Engineer: The target is a DUF1795 domain-containing protein from a Chloroflexota bacterium: MTESRQGEPLYYGMFKHADAKAGYAVWLPVGWTGLKMGKGHKGAVFFPESEAQDTYFSCESFKLRFAVTEQDVPVLREGFNAGLQALPGVDVESQDETVTPTLIGFDARFTFVEGEAKRKRWVRNIYWGKLQIVFIAQGSTSAEFDYWLPMFYHTMMTFEV

The starting binder is this nanobody: QVQLVETGGGLVQAGGSLRLSCATSGFTIKFFDTGWYRQAPGKERELVASITKYGRIDYADSVKGRFTISRDNAKNTISLEMNSLKPDDTAVYYCNIDVYFDDGESNWGQGTQVTVSS

A model of the two together, with the target as the first chain:
Amino acid sequence: MTESRQGEPLYYGMFKHADAKAGYAVWLPVGWTGLKMGKGHKGAVFFPESEAQDTYFSCESFKLRFAVTEQDVPVLREGFNAGLQALPGVDVESQDETVTPTLIGFDARFTFVEGEAKRKRWVRNIYWGKLQIVFIAQGSTSAEFDYWLPMFYHTMMTFEV
Amino acid sequence: QVQLVETGGGLVQAGGSLRLSCATSGFTIKFFDTGWYRQAPGKERELVASITKYGRIDYADSVKGRFTISRDNAKNTISLEMNSLKPDDTAVYYCNIDVYFDDGESNWGQGTQVTVSS
Repeated sequence: MTESRQGEPLYYGMFKHADAKAGYAVWLPVGWTGLKMGKGHKGAVFFPESEAQDTYFSCESFKLRFAVTEQDVPVLREGFNAGLQALPGVDVESQDETVTPTLIGFDARFTFVEGEAKRKRWVRNIYWGKLQIVFIAQGSTSAEFDYWLPMFYHTMMTFEV
Repeated sequence: QVQLVETGGGLVQAGGSLRLSCATSGFTIKFFDTGWYRQAPGKERELVASITKYGRIDYADSVKGRFTISRDNAKNTISLEMNSLKPDDTAVYYCNIDVYFDDGESNWGQGTQVTVSS
């Protein structure tokens, strides 16, 4: 069994990744390497360590045909849960949802199998009007996820629309 | 910084088959759309097949039913299986990973020549 890292990751400040076309902003640790997705996608991926690309934070937005309202929550919840259950070997550790007049969100933290590896992921699926934003924080293992979690948490909790 | 290496081209008779492969280094392909393009002598580079990061596949009309694109995120590879080849398929074939850089450059490999004799 590989031992998890000890201590906290080094942290020298935050920078704002804002994408007017994608419609969101997030605050990310300085020094994370970012790659912006190309034509046809509105999003980016960020790596705490550029050589370890199975540990990442990603964000992508989608424009919907119709604005999402609270009446859509049951259908959206069903879709979110179906997406989780489609992941190979998924084991959901926690789930939550947020429903306000202006913002609907679904959150899950889980492990799943990707190739030959067991990953840990936190997904947030956010709806704001006609905007859907999917945030993903992934550790290459549960231990890597837990090591980076304080920074993933800050980024997840400070997004702007 | 992204390096793409196309392989598998060559000379083949009409009706034959080839399998092209594109190996990538520098980052994983799983976050980006990928595709194969080709450029015949005297023509513009054209899309042959694309496969998005979510698995949606599109083909140029001229190759539908004959070519199959695939990707293997674990191996960082993109492949093009070409069957029932025609002389009109003769071209340099390029793979592409759709990553945006601030300078606006696309990421292309060096290409691999496919020549189909009648």

How does it sit?

Analyst: All the structures and outcomes here are computed predictions about the interface, not measurements. Numbering is sequential along each chain, with no antibody scheme.

The binder's CDR1 lays Phe27, Phe31 and Phe32 on hydrophobic residues of the target's strands: Leu35, Met37, Val45, Phe47 and Tyr56. Its Lys30 pairs with target Asp54 and Glu114. CDR2 reaches target His41, Glu60 and Phe62, while CDR3 hydrogen-bonds, backbone to backbone, with target Lys36 and Gly38.

Engineer: What do the binder mutations p.Phe27Ile and p.Phe101Trp do?

Analyst: Phe27 rests on target Leu35, while Phe101 in CDR3 has no consistent partner. The modelled interface improves, and this design becomes the parent sequence. Ile27 keeps the Leu35 contact and Trp101 makes no lasting one, so the contacts don't explain the gain.

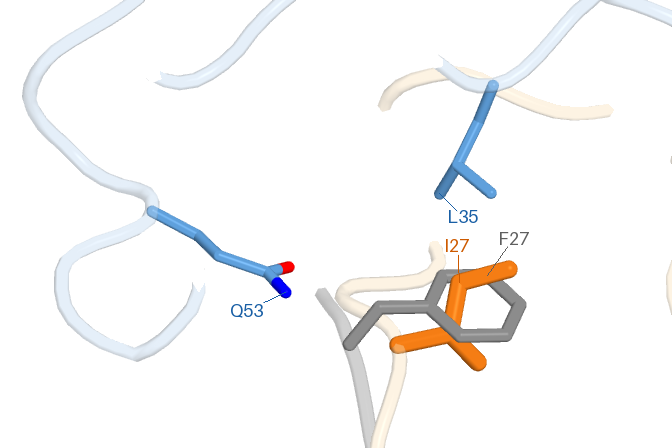
Binder p.Phe27Ile, with the old side chain gray, the new one orange, and target Leu35 and Gln53 blue. In every panel, a dashed line is a polar contact in that particular model; the text goes by what most predictions agree on, which may be fewer bonds.

Engineer: What about p.Lys53Thr with p.Tyr54Gly, in CDR2?

Analyst: Both old residues lean on target His41 and engage target Glu60, the lysine by a salt bridge and the tyrosine by a hydrogen bond. The design greatly underperforms in silico. It has no reliable placement, plausibly because a charge and a ring disappear together.

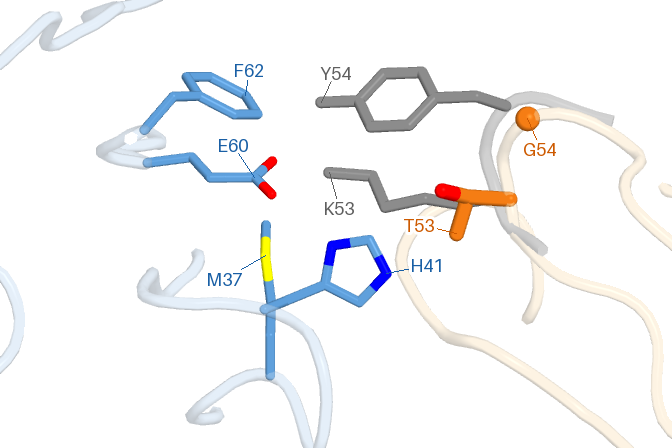
Mutations p.Tyr54Gly and p.Lys53Thr, with target His41, Glu60 and Phe62.

Engineer: And p.Thr28Ser, p.Phe31Tyr, p.Phe32Asp and p.Asp33Gln, all in CDR1?

Analyst: Thr28 contacts target Gln53, the phenylalanines cover the hydrophobic patch, and Asp33 hydrogen-bonds to target His41. The set is computed to be strongly unfavorable. The pose is uncertain. Placing aspartate against nonpolar side chains could be costly, but no mutation is isolated.

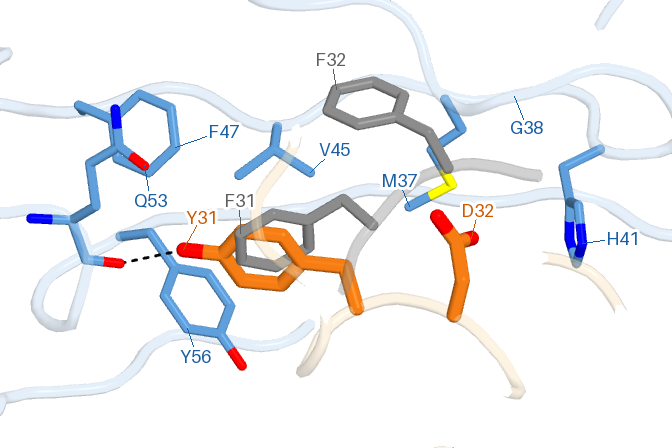
Mutations p.Phe31Tyr and p.Phe32Asp, with target Met37, Val45, Phe47 and Tyr56.

Engineer: How does p.Phe31Tyr fare with p.Lys53Ile?

Analyst: Phe31 sits against target Val45, Phe47 and Tyr56, and Lys53 pairs with target Glu60. The modelled interface deteriorates sharply. No dependable pose emerges; an extra hydroxyl in a hydrophobic site or the missing charge could be responsible.

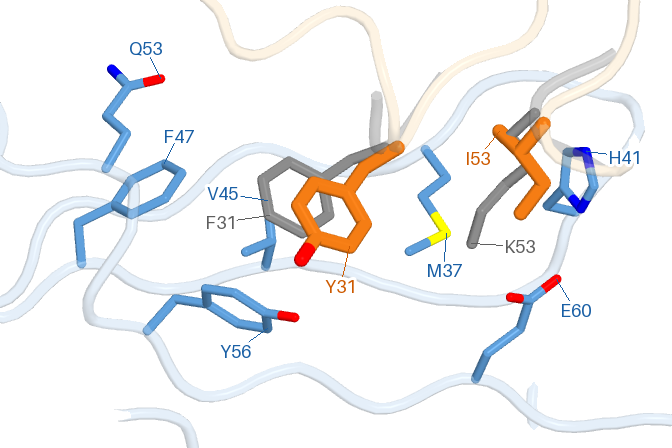
Mutations p.Phe31Tyr and p.Lys53Ile overlaid on the parent's pose, with target Val45, Phe47, Tyr56 and Glu60.

Engineer: What happens with p.Phe32Ile and p.Tyr54Arg?

Analyst: Phe32 covers target Leu35 and Met37, and Tyr54 meets target His41 and Glu60. This design underperforms in silico by a wide margin. Its contacts can't be assigned, but perhaps neither replacement reproduces the packing of a flat ring.

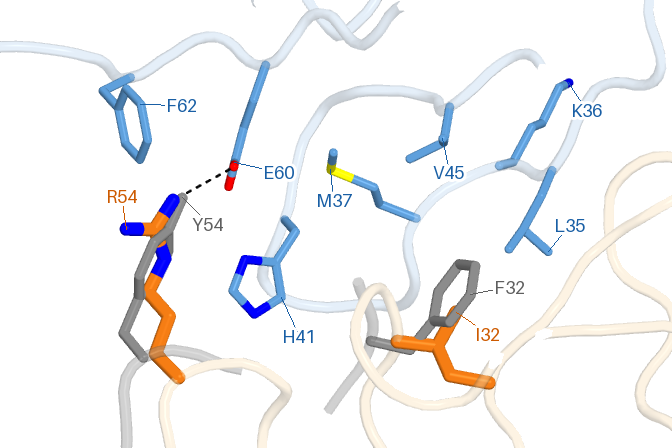
Mutations p.Tyr54Arg and p.Phe32Ile, with target Leu35, Met37, His41 and Glu60.

Engineer: And p.Thr28Ser with p.Lys30Pro?

Analyst: Thr28 touches target Gln53 and bonds to it through the backbone, while Lys30 bridges target Asp54 and Glu114. The pair is computed to be very unfavorable. Ser28 preserves both interactions, and binder Lys53 picks up target Met37, but Pro30 holds nothing. The lost salt bridges are the likely cost, though proline may also constrain the loop.

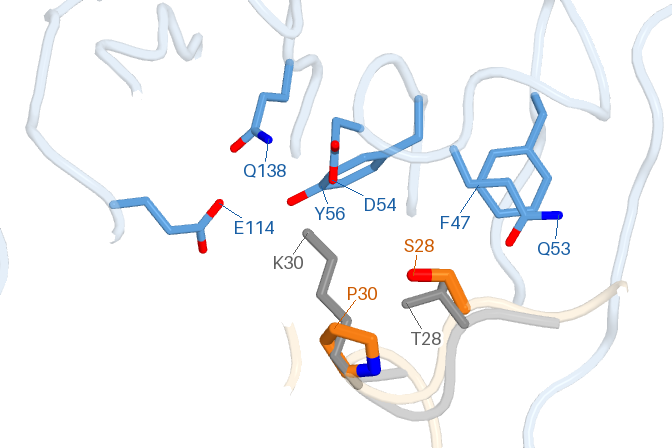
Mutations p.Lys30Pro and p.Thr28Ser, with target Gln53, Asp54 and Glu114.

Engineer: What of p.Ile27Val and p.Val99Gln?

Analyst: Ile27 lies on target Leu35, and Val99 in CDR3 grazes target Lys36 and Gly38. The modelled interface deteriorates. Val27 still meets Leu35, and Gln99 only brushes those three target residues, so the contacts offer no clear cause.

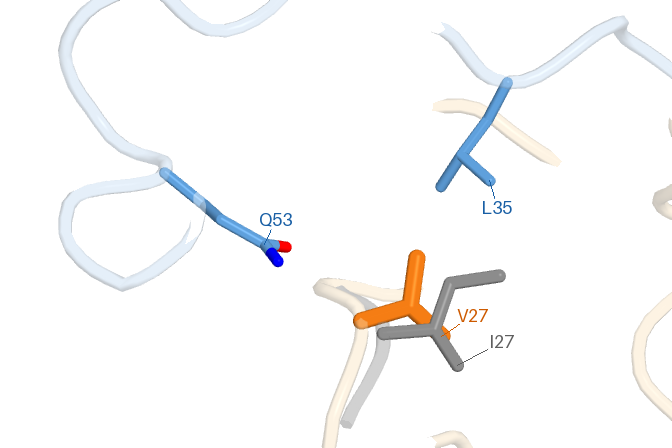
Mutation p.Ile27Val, with target Leu35 and Gln53.

Engineer: How about p.Phe31Ile with p.Asp33Thr?

Analyst: Phe31 nestles against target Val45, Phe47 and Tyr56, and Asp33 bonds to target His41. In silico, the design underperforms heavily. Its position is unresolved. Isoleucine may fit aromatic neighbors less well than a ring does, and threonine may not replace the carboxylate's hydrogen bond.

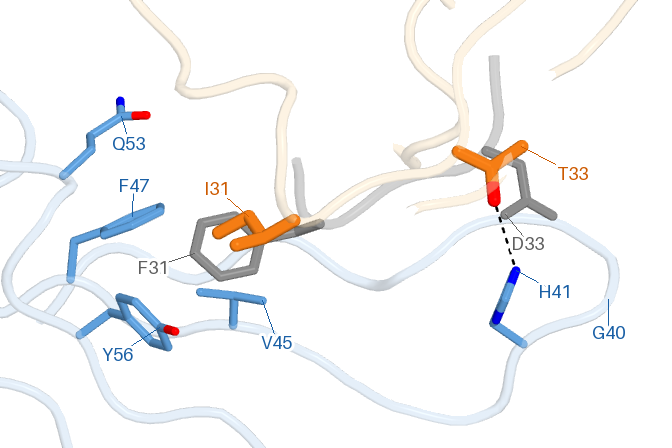
Mutations p.Phe31Ile and p.Asp33Thr, with target His41, Val45, Phe47 and Tyr56.

Engineer: And p.Phe31Tyr, p.Phe32Tyr, p.Lys53Arg and p.Tyr100Ser together?

Analyst: The phenylalanines occupy the hydrophobic patch, Lys53 meets target His41 and Glu60, and Tyr100 lies along target Lys36. The combination is computed to be highly unfavorable. There is no trustworthy pose. Three mutations look conservative, but the patch may tolerate hydroxyls poorly, and losing the ring at 100 may also matter.

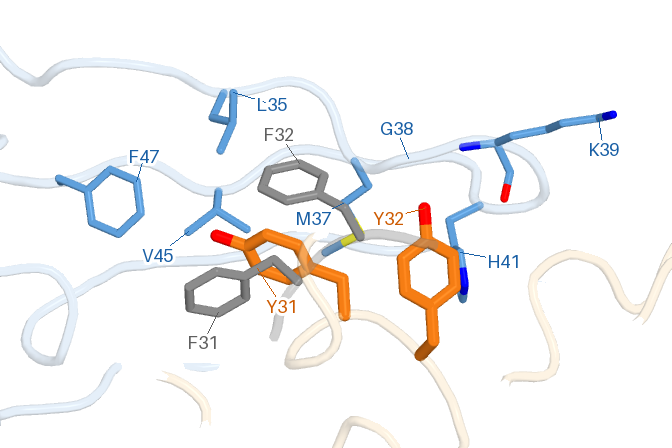
Mutations p.Phe31Tyr and p.Phe32Tyr, with target Leu35, Met37, Val45 and Phe47.

Engineer: What comes of p.Thr28Asp with p.Phe32Leu?

Analyst: Thr28 sits on target Gln53, and Phe32 spans target Leu35 and Met37. The modelled interface deteriorates markedly. Asp28 keeps the backbone bond but puts its negative charge near target Asp54, while Leu32 merely skims Leu35. Repulsion and thinner packing probably both contribute.

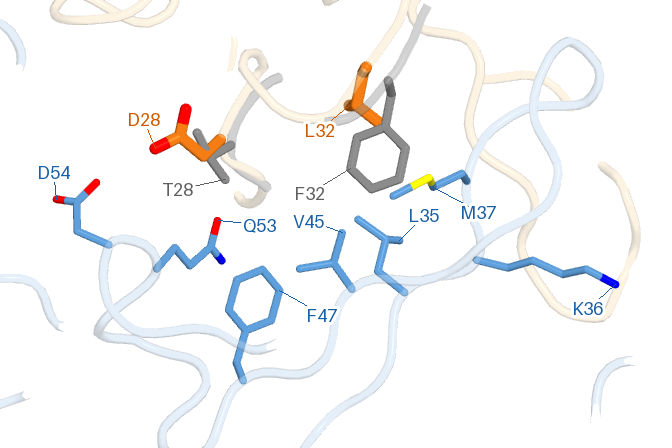
Mutations p.Thr28Asp and p.Phe32Leu, with target Leu35, Met37, Gln53 and Asp54.

Engineer: And p.Phe32Glu with p.Lys53Leu?

Analyst: Phe32 contacts target Leu35 and Met37, and Lys53 contacts target His41 and Glu60. The design underperforms severely in silico. It can't be placed with confidence, but both swaps look mismatched: a charge goes to a nonpolar site, and a hydrocarbon replaces an acid's partner.

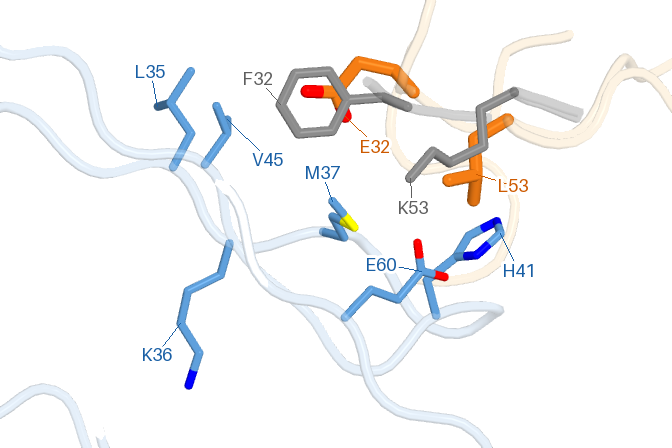
Mutations p.Lys53Leu and p.Phe32Glu overlaid on the parent's pose, with target Leu35, Met37, His41 and Glu60.

Engineer: What do p.Asp33Asn and p.Val99Ser do?

Analyst: Asp33 touches and hydrogen-bonds to target His41, and Val99 lightly meets target Lys36 and Gly38. This pair is computed to be unfavorable. Asn33 loses its hold on His41, and Ser99 just grazes Lys36. Since asparagine is about aspartate's size, the charge may matter, though the serine could share the blame.

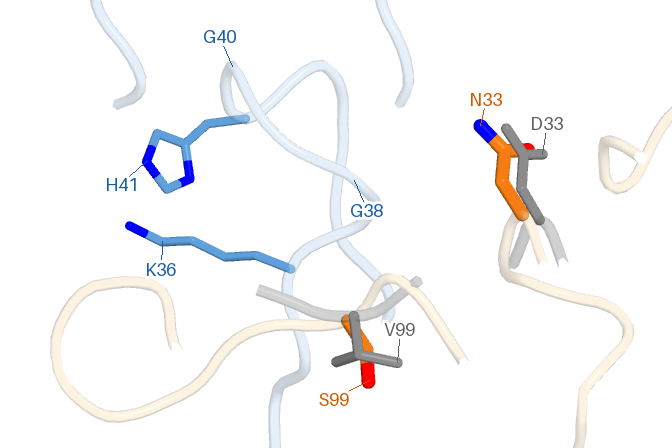
Mutations p.Asp33Asn and p.Val99Ser, with target Lys36, Gly38 and His41.

Engineer: How about p.Thr52Ser, p.Asp98Trp, p.Val99Ala and p.Glu105Thr?

Analyst: In CDR3, Asp98 bonds to the backbone of target Gly38 and Lys39, and Val99 makes only glancing contact. Thr52 in CDR2 and Glu105 in CDR3 have no regular partners. The modelled interface improves greatly, and all four mutations enter the parent sequence.

Trp98 keeps the backbone bond to Gly38 and lies against both Gly38 and Lys39. Binder Asp33 also gains Lys39, while binder Tyr54 stops packing against target Glu60. A broad indole suits a glycine's exposed backbone and a lysine's hydrocarbon stem, so it may contribute, but its effect isn't separated from the others.

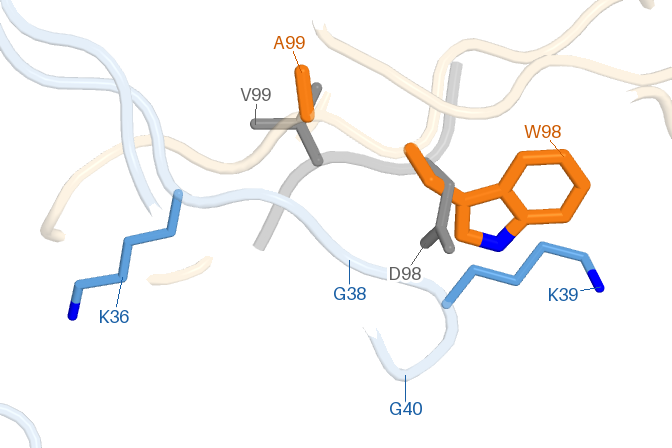
Mutations p.Asp98Trp and p.Val99Ala, with target Lys36, Gly38 and Lys39.

Engineer: And p.Gly26Thr with p.Tyr100Val?

Analyst: Gly26 in CDR1 has a backbone bond to target Gln53. Tyr100 has one to target Lys36 and now rests on target Gly38. Against the new parent, the design underperforms substantially in silico. Both bonds survive, and binder Ser50 gains one to target Lys39, but Val100 no longer covers Gly38. The cost may lie in that packing or in glycine's lost flexibility.

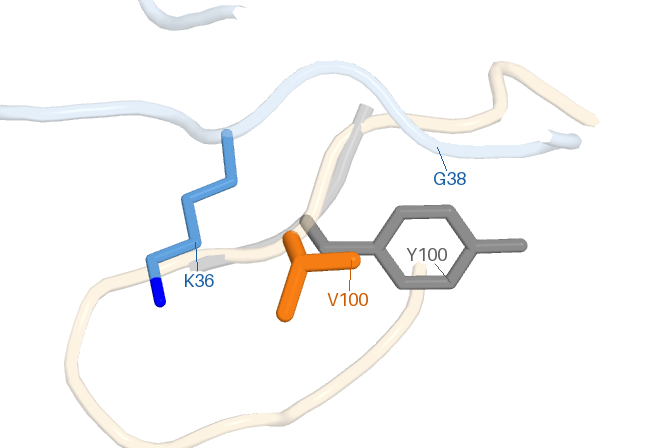
Mutation p.Tyr100Val, with target Lys36 and Gly38.

Engineer: What about p.Thr28Ser with p.Ile57Ala?

Analyst: Thr28 contacts target Gln53, and Ile57 in CDR2 has no stable contact. The design outperforms the parent sequence in silico and replaces it. Ser28 retains the Gln53 interactions, Ala57 stays unengaged, and binder Tyr54 loses its packing with target His41 and its bond to target Glu60. These contacts don't account for the improvement.

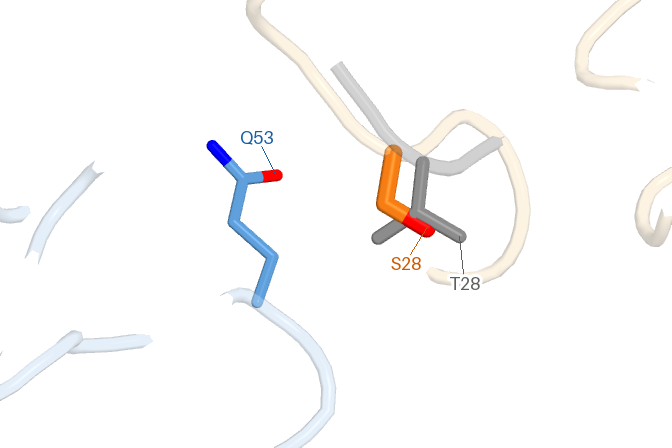
Mutation p.Thr28Ser, with target Gln53.

Engineer: How does p.Gly26Thr fare with p.Lys53Glu?

Analyst: Gly26 bonds to target Gln53, and Lys53 forms the salt bridge to target Glu60. The pair is computed to be strongly unfavorable. Thr26 keeps the backbone bond, but Glu53 sets one acid beside another. Repulsion is a likely cause, although Thr26 appears in both this design and an earlier large loss.

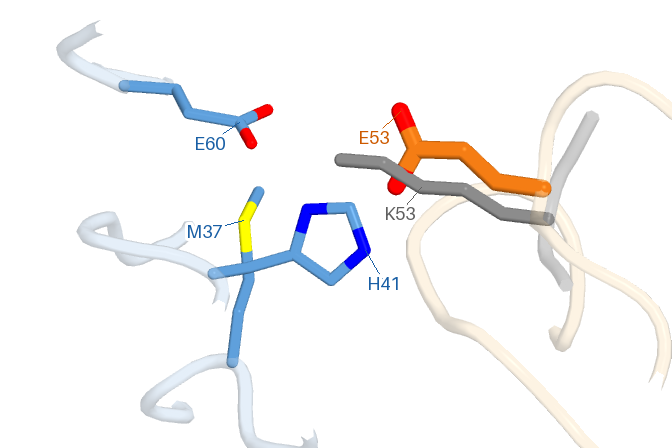
Mutation p.Lys53Glu, with target Met37, His41 and Glu60.

Engineer: And p.Phe32Tyr with p.Tyr100Trp?

Analyst: Phe32 now touches target Leu35, Met37 and Val45, while Tyr100 meets target Lys36 and Gly38. The modelled interface deteriorates steeply. The binder's placement is doubtful, so crowding by either larger side chain is only a guess.

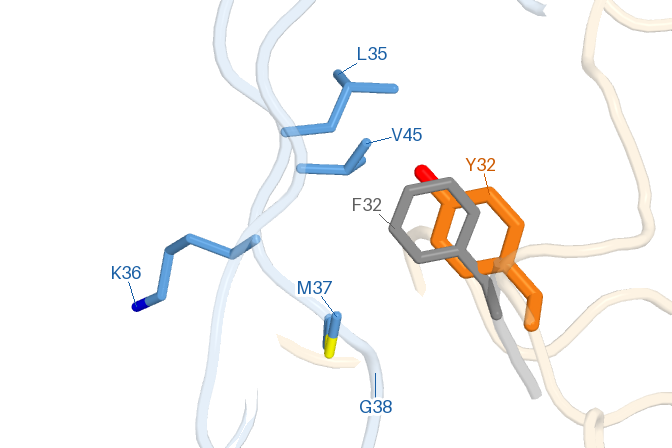
Mutation p.Phe32Tyr, with target Leu35, Met37 and Val45.

Engineer: Which design is best overall?

Analyst: It is this one: QVQLVETGGGLVQAGGSLRLSCATSGISIKFFDTGWYRQAPGKERELVASISKYGRADYADSVKGRFTISRDNAKNTISLEMNSLKPDDTAVYYCNIWAYWDDGTSNWGQGTQVTVSS

It carries p.Phe27Ile, p.Thr28Ser, p.Thr52Ser, p.Ile57Ala, p.Asp98Trp, p.Val99Ala, p.Phe101Trp and p.Glu105Thr, and far outperforms the start in silico. Its interface is confidently predicted, with Trp101 now lying against target Thr33 and Leu35.

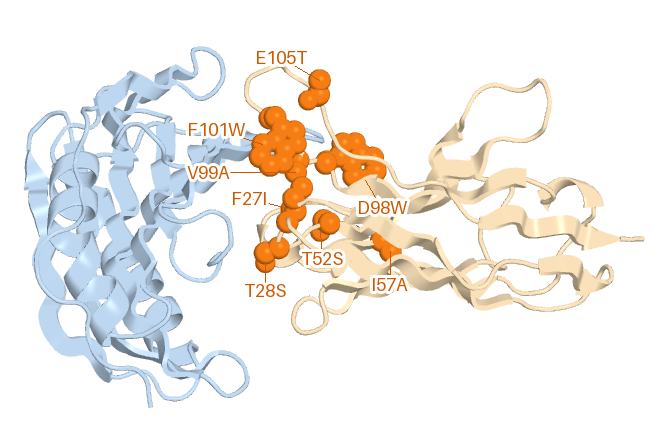
The whole final complex, with the target pale blue, the binder pale orange, and side chains that differ from the start as orange spheres.

Engineer: What does this target want from a binder?

Analyst: Mutations always come in groups here, so preferences at single positions are inferences. The predictions favor phenylalanine at binder positions 31 and 32 over the hydrophobic strands, with Ile27 and Trp101 beside target Leu35. Around them they favor complementary polar partners: Lys30 for target Asp54 and Glu114, Lys53 for target Glu60, and Asp33 for target His41.

They also favor large aromatics, Trp98 and Tyr100, along the target's Lys36 to Lys39 stretch with backbone bonds intact, and small residues, Gly26 and Ser28, at target Gln53. They disfavor acids at binder positions 28 and 53, proline at 30, and replacing Phe31, Phe32 or Tyr100, even with another aromatic.